The target was the TrpR-like protein YerC/YecD from the Terrabacteria group, in a sequence that may represent a single domain. Its site was largely helical, bordered by loops and the N-terminal segment, and the binder was an antibody Fv.

Target sequence: MEVGSKLRDPLIDRLFEDILLLESKEECYRFFADLCTVGEIKALAQRLEVARMLYDNKTYAAIGERTGASTATISRVKRFLEYGAGGYSLILTREQTRKKKTTDAVEGKRTREENAGGD

Starting design: VH: QVQLVQSGGGVVQPRRSLRLSCAASGFTVSTYAMHWVRQAPGKGLEWVAVIRAYDGRTYYADSVKGRFTVSRDNSKNTLYLQMNSLRAEDTSVYYCARVYLEEDDDDDVSTYMDTWGQGTLVTVSS VL: QPVLTQPPSASGSPGQRVTISCSGSSSNIGNLQVNWYQQLPGTAPKLLIYSDNKRASGVPDRFSGSKSGTSASLAISGLQSEDEAVYYCAADDTSGLGYYVFGGGTKLTVL

Antibody residues carry the prefix H: (heavy) or L: (light) and are numbered sequentially along each chain; unprefixed residues belong to the target. All structures and effects were predicted by models, and none was tested experimentally.

The candidate H:Tyr54→Asn + H:Tyr100→Ile + L:Leu97→Trp, assessed against the target, showed a predicted loss in affinity. The tryptophan reached Leu54, Asn57 and Lys78, but both heavy-chain positions let go of Met1, with H:Asn54 hydrogen bonding to the Ala85 backbone instead. Losses at the N-terminus may have outweighed the added surface, and the starting design was kept.

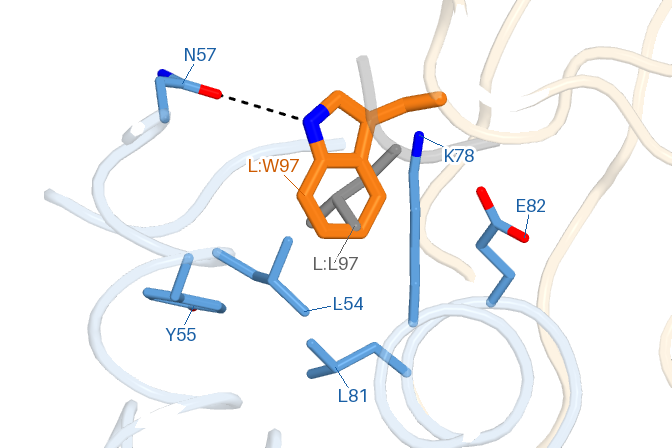
L:Leu97→Trp beside Leu54, Asn57, Lys78 and Leu81, with the old side chain gray, the new one orange and target residues blue. These views use one predicted model apiece and draw its polar contacts as dashes; only those that persist from model to model count as bonds in the text.

The H:Arg52→Trp + H:Ser110→Asn mutant looked like an improvement in the model. In CDR-H2, the arginine had touched Glu82 and hydrogen bonded to Ser89; the tryptophan lay against Tyr55, Leu81 and Glu82, a partly hydrophobic patch suited to a broad ring. H:110 made no lasting contact in either form, so the tryptophan was the likelier, though unproven, cause. Both substitutions were carried forward.

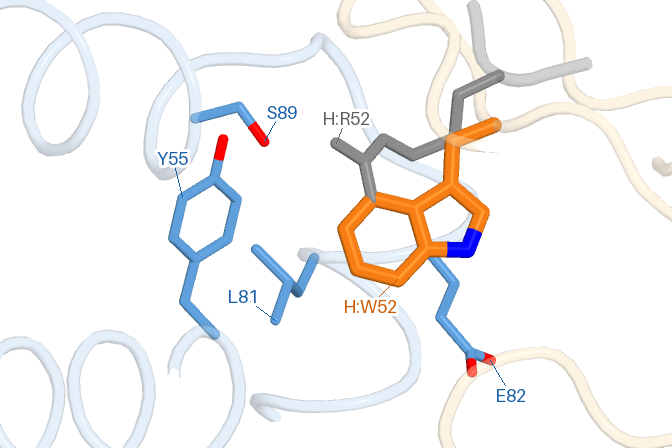
H:Arg52→Trp beside Tyr55, Leu81, Glu82 and Ser89.

The predicted effect of H:Trp52→Arg + H:Tyr54→Gly on binding was strongly negative. The rings covering Tyr55, Leu81, Met1 and Ala85 were removed together, and the antibody could no longer be placed reliably. Since the starting design had accommodated H:Arg52, losing the tyrosine probably contributed.

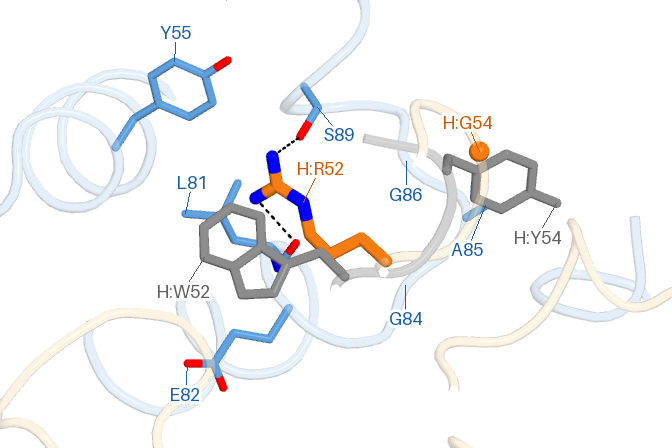
H:Trp52→Arg + H:Tyr54→Gly with Tyr55, Leu81, Glu82 and Ala85.

With H:Ala53→Gly + H:Arg57→Lys + L:Asp92→Gln, predicted binding improved. In CDR-L3, L:Asp92 had sat near the similarly charged Glu82; glutamine hydrogen bonded to that residue while keeping the bond to Tyr83. Replacing repulsion with a neutral donor plausibly outweighed the bonds that H:53 and H:57 lost to the target backbone. This candidate became the best design so far.

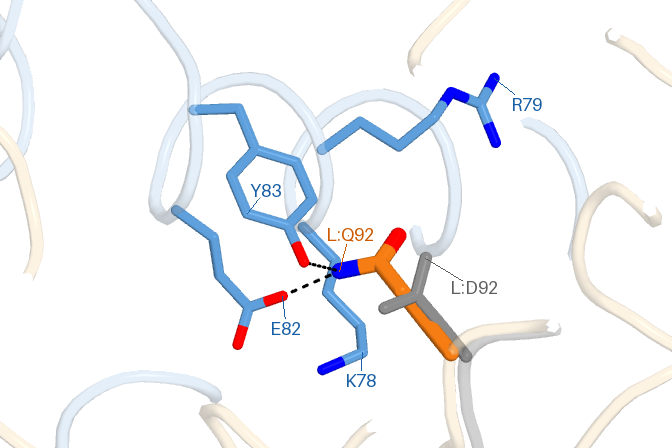
L:Asp92→Gln among Lys78, Arg79, Glu82 and Tyr83.

H:Trp52→Gly + L:Gln92→Glu + L:Thr94→Ser merited attention because it severely impaired modelled binding. Glycine left Leu81 and only grazed Glu82, while L:Glu92 bonded to Tyr60 and Ser75 in place of Glu82 and Tyr83. L:Ser94 still met Tyr60. The missing ring and restored negative charge may together have displaced the antibody.

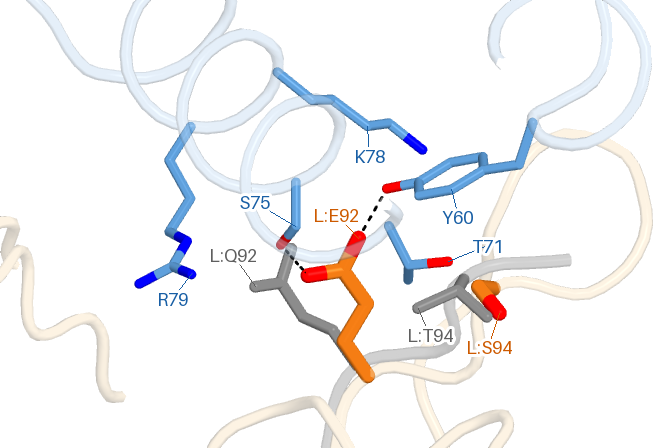
L:Gln92→Glu + L:Thr94→Ser near Tyr60 and Ser75, with the earlier binder superposed on the new pose.

For H:Trp52→Tyr + H:Tyr54→Leu + H:Val109→Leu, the computed result was a large loss in affinity. The original side chains had covered Leu81, Met1 and, from CDR-H3, Arg76, Arg79 and Phe80. Each replacement could still offer nonpolar packing, which suggested that shape mattered, but no dependable complex emerged to locate the fault.

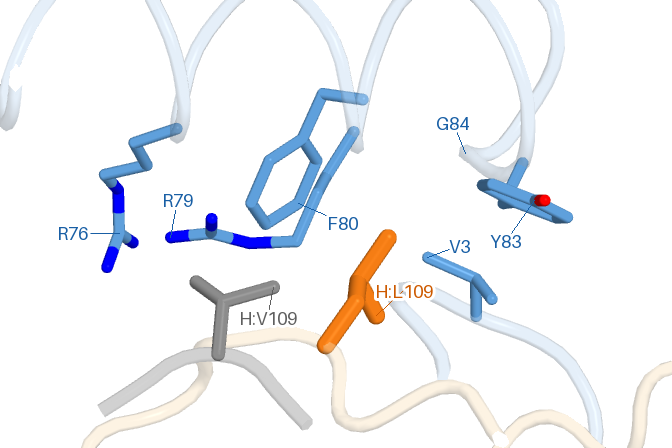
H:Val109→Leu beside Arg76, Arg79 and Phe80.

The H:Tyr54→Asn + H:Val99→Ala + L:Thr94→Ile mutant appeared, in prediction, to be a long step backward. These positions had rested on Met1, Tyr83 and Tyr60, respectively. Smaller heavy-chain side chains might have left gaps, although the new arrangement was too uncertain to show this.

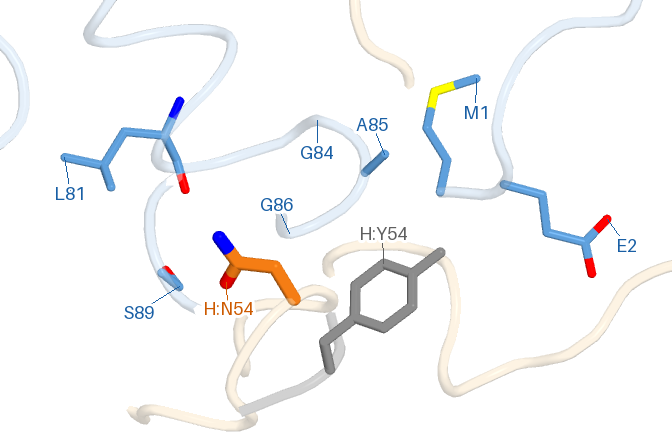
H:Tyr54→Asn near Met1, Ala85 and Gly86, with the candidate superposed on the earlier pose.

The effect of H:Asp104→Glu + L:Gln92→Trp + L:Leu97→Ile on computed binding was markedly negative. Tryptophan lay against Glu82 and Tyr83 without the glutamine's hydrogen bonds, and isoleucine exchanged packing on Leu81 and Glu82 for a backbone bond to Lys78. H:104 stayed marginal, near Lys6. Bulk seemed a poor replacement for polar pairing at L:92.

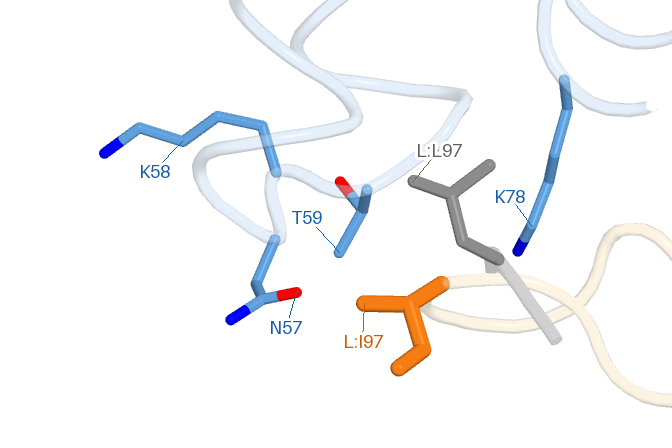
L:Leu97→Ile near Asn57, Thr59 and Lys78, with the earlier binder superposed on the new pose.

In the case of H:Val109→Met + L:Asn31→Arg, predicted binding suffered greatly. Valine had fitted against Arg76, Arg79 and Phe80, and the CDR-L1 asparagine against Tyr60 and Ser75. Longer side chains, one of them positive, may have suited this basic stretch poorly, but no trustworthy placement was obtained.

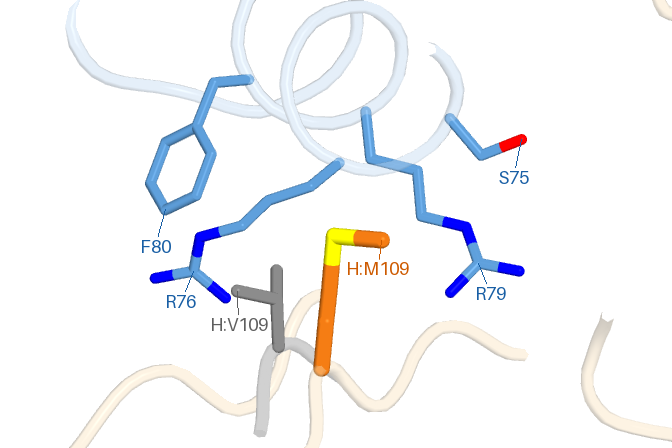
H:Val109→Met beside Ser75, Arg76, Arg79 and Phe80.

H:Asp104→Asn + L:Gly96→Asn + L:Leu97→Phe was notable for sharply weakening predicted binding. L:96 lost its backbone bond to Lys78, whereas phenylalanine added Leu54 and Lys78 to the leucine's contacts, and H:104 remained peripheral. The loop may have needed glycine's flexibility; the contacts alone did not explain so large a decline.

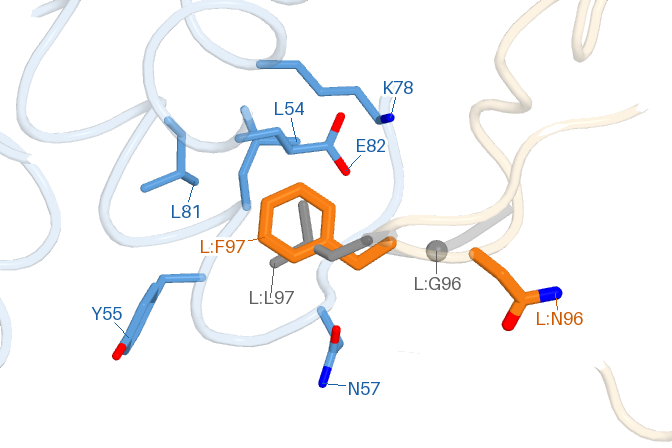
L:Gly96→Asn + L:Leu97→Phe with Leu54, Lys78, Leu81 and Glu82.

The candidate H:Thr31→Ser + H:Asp55→Ser + H:Leu101→Phe showed essentially no change in predicted affinity. Phenylalanine kept the leucine's contacts with Met1, Phe80 and Tyr83 and added Gly84. H:Ser31 reached Glu2, while H:55 lost its hydrogen bond to Ser89. Small gains and losses may have cancelled, and the substitutions were not retained.

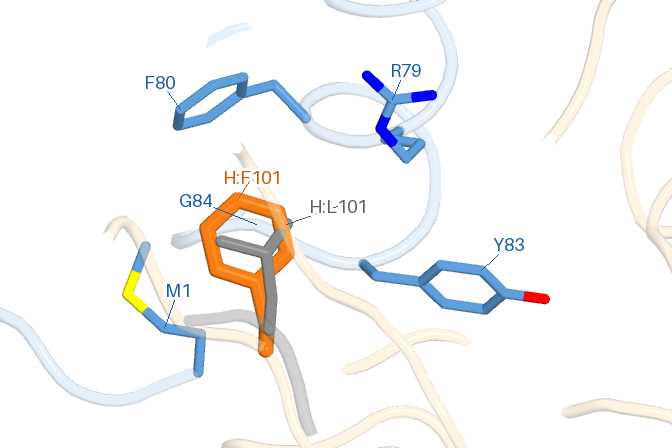
H:Leu101→Phe beside Met1, Phe80, Tyr83 and Gly84.

The H:Thr31→Tyr + H:Lys57→Leu + L:Thr94→Asp mutant looked about level with the best design so far in the model. The bond from H:31 to Met1 survived, as expected of one between backbones, and the tyrosine also touched Glu2. Leucine still lay on Tyr55, and aspartate kept Tyr60 while reaching Lys78. Elsewhere, a salt bridge from H:Asp105 to Lys6 disappeared. This candidate was also set aside.

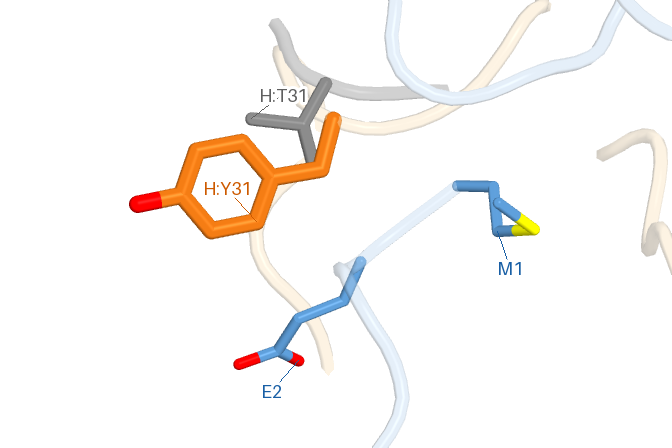
H:Thr31→Tyr beside Met1 and Glu2.

The modelled effect of H:Tyr100→Leu + H:Leu101→Phe + L:Leu97→Asp on binding was strongly negative, leaving no credible complex. H:Phe101 had been tolerated earlier, so suspicion fell on removing the ring beside Met1 or introducing a carboxylate where L:Leu97 had met Leu81 and the acidic Glu82.

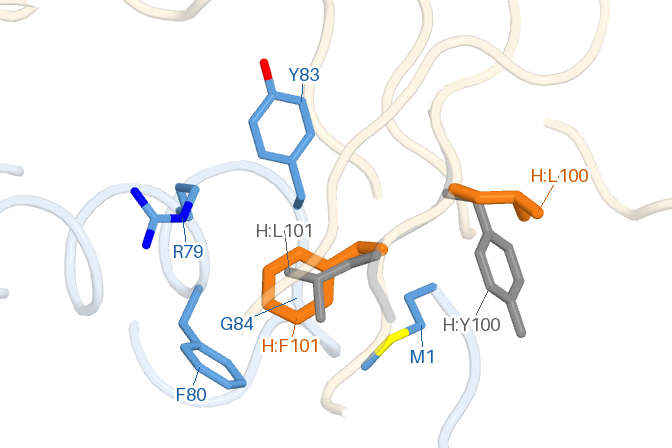
H:Tyr100→Leu + H:Leu101→Phe with Met1, Phe80 and Tyr83.

With H:Lys57→Asp + H:Tyr100→Gly + L:Leu97→Phe, expected binding deteriorated severely. The antibody's position was unresolved, but the shorter heavy-chain residues could have sacrificed packing on Tyr55 and Met1. L:Phe97 had now appeared in two poor candidates, though never alone.

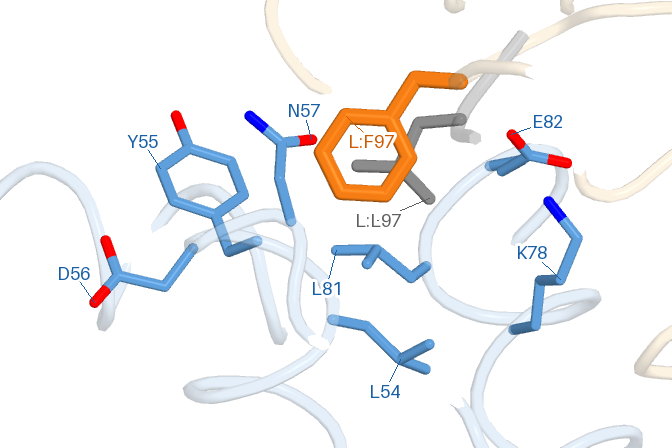
L:Leu97→Phe near Leu54, Leu81 and Glu82, with the candidate superposed on the earlier pose.

H:Tyr54→Phe + H:Val109→Thr + L:Gln33→Leu was instructive because it greatly impaired predicted binding despite similar side-chain sizes. Phenylalanine lacked the hydroxyl for bonding to the Met1 backbone, threonine brought polarity to a position facing Phe80, and leucine removed an amide beside Arg79. Without a reliable structure, these possible causes could not be separated.

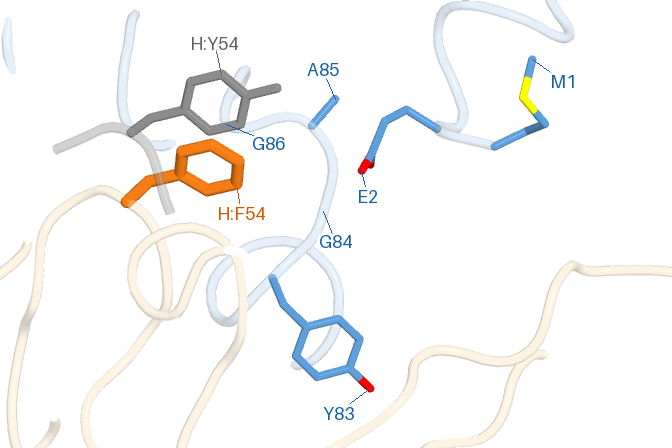
H:Tyr54→Phe beside Met1, Ala85 and Gly86.

The candidate H:Gly53→Pro + H:Asn110→His + L:Leu32→Met showed a predicted gain in affinity. Proline rested on Tyr83, where glycine had made no persistent contact, and may have stiffened CDR-H2. Methionine kept Ser75 and Lys78 and extended to Tyr60, while H:110 still had no stable partner. H:Tyr54 and H:Tyr100 lost their packing on Met1, but CDR-H3 gained backbone bonds to Arg76 and Arg79. All three substitutions were retained, their individual contributions unknown.

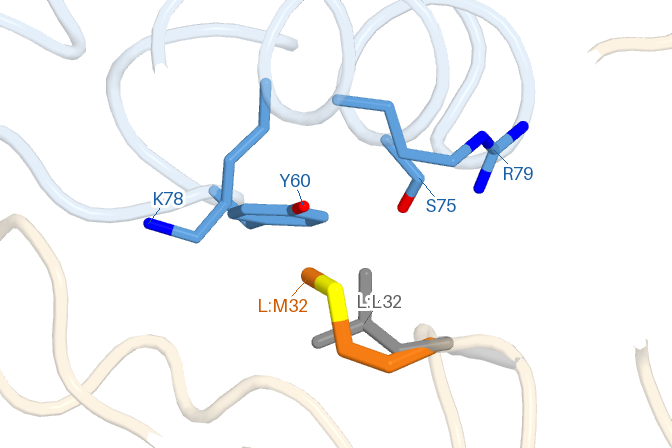
L:Leu32→Met beside Tyr60, Ser75, Lys78 and Arg79.

This last candidate was the best overall, with a confidently modelled interface and far better predicted binding than the start. It carried H:Arg52→Trp + H:Ala53→Pro + H:Arg57→Lys + H:Ser110→His + L:Leu32→Met + L:Asp92→Gln.

Final design: VH: QVQLVQSGGGVVQPRRSLRLSCAASGFTVSTYAMHWVRQAPGKGLEWVAVIWPYDGKTYYADSVKGRFTVSRDNSKNTLYLQMNSLRAEDTSVYYCARVYLEEDDDDDVHTYMDTWGQGTLVTVSS VL: QPVLTQPPSASGSPGQRVTISCSGSSSNIGNMQVNWYQQLPGTAPKLLIYSDNKRASGVPDRFSGSKSGTSASLAISGLQSEDEAVYYCAAQDTSGLGYYVFGGGTKLTVL

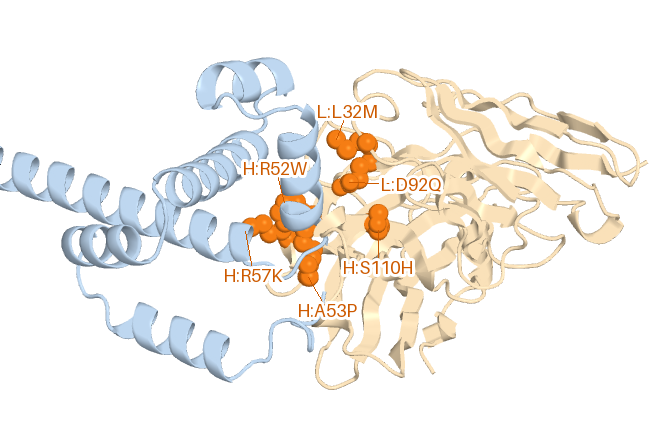
The final complex, with the target pale blue, the binder pale orange and side chains differing from the start as orange spheres.

Because substitutions always came in groups, the preferences at each position remained inferences. The predictions favored enclosing Tyr83 with nonpolar side chains at H:Ala33, H:Pro53, H:Val99 and H:Leu101, and meeting Glu82 with a neutral hydrogen-bond donor, L:Gln92. Around this center they favored a broad ring at H:52 over Leu81, a tyrosine at H:54 bonded to the Met1 backbone, a compact valine at H:109 against Arg79 and Phe80, and a flexible hydrophobic residue at L:32 reaching Tyr60. H:31, H:55 and H:101 appeared to allow some variation.

The predictions argued against acidic residues near Glu82, bulk at L:92, and replacement of H:Trp52, H:Tyr54 or H:Val109, even by close relatives. Every candidate altering H:Tyr100 or L:Leu97 also fared worse, so the models favored keeping both, even when a larger residue at L:97 touched more of the target.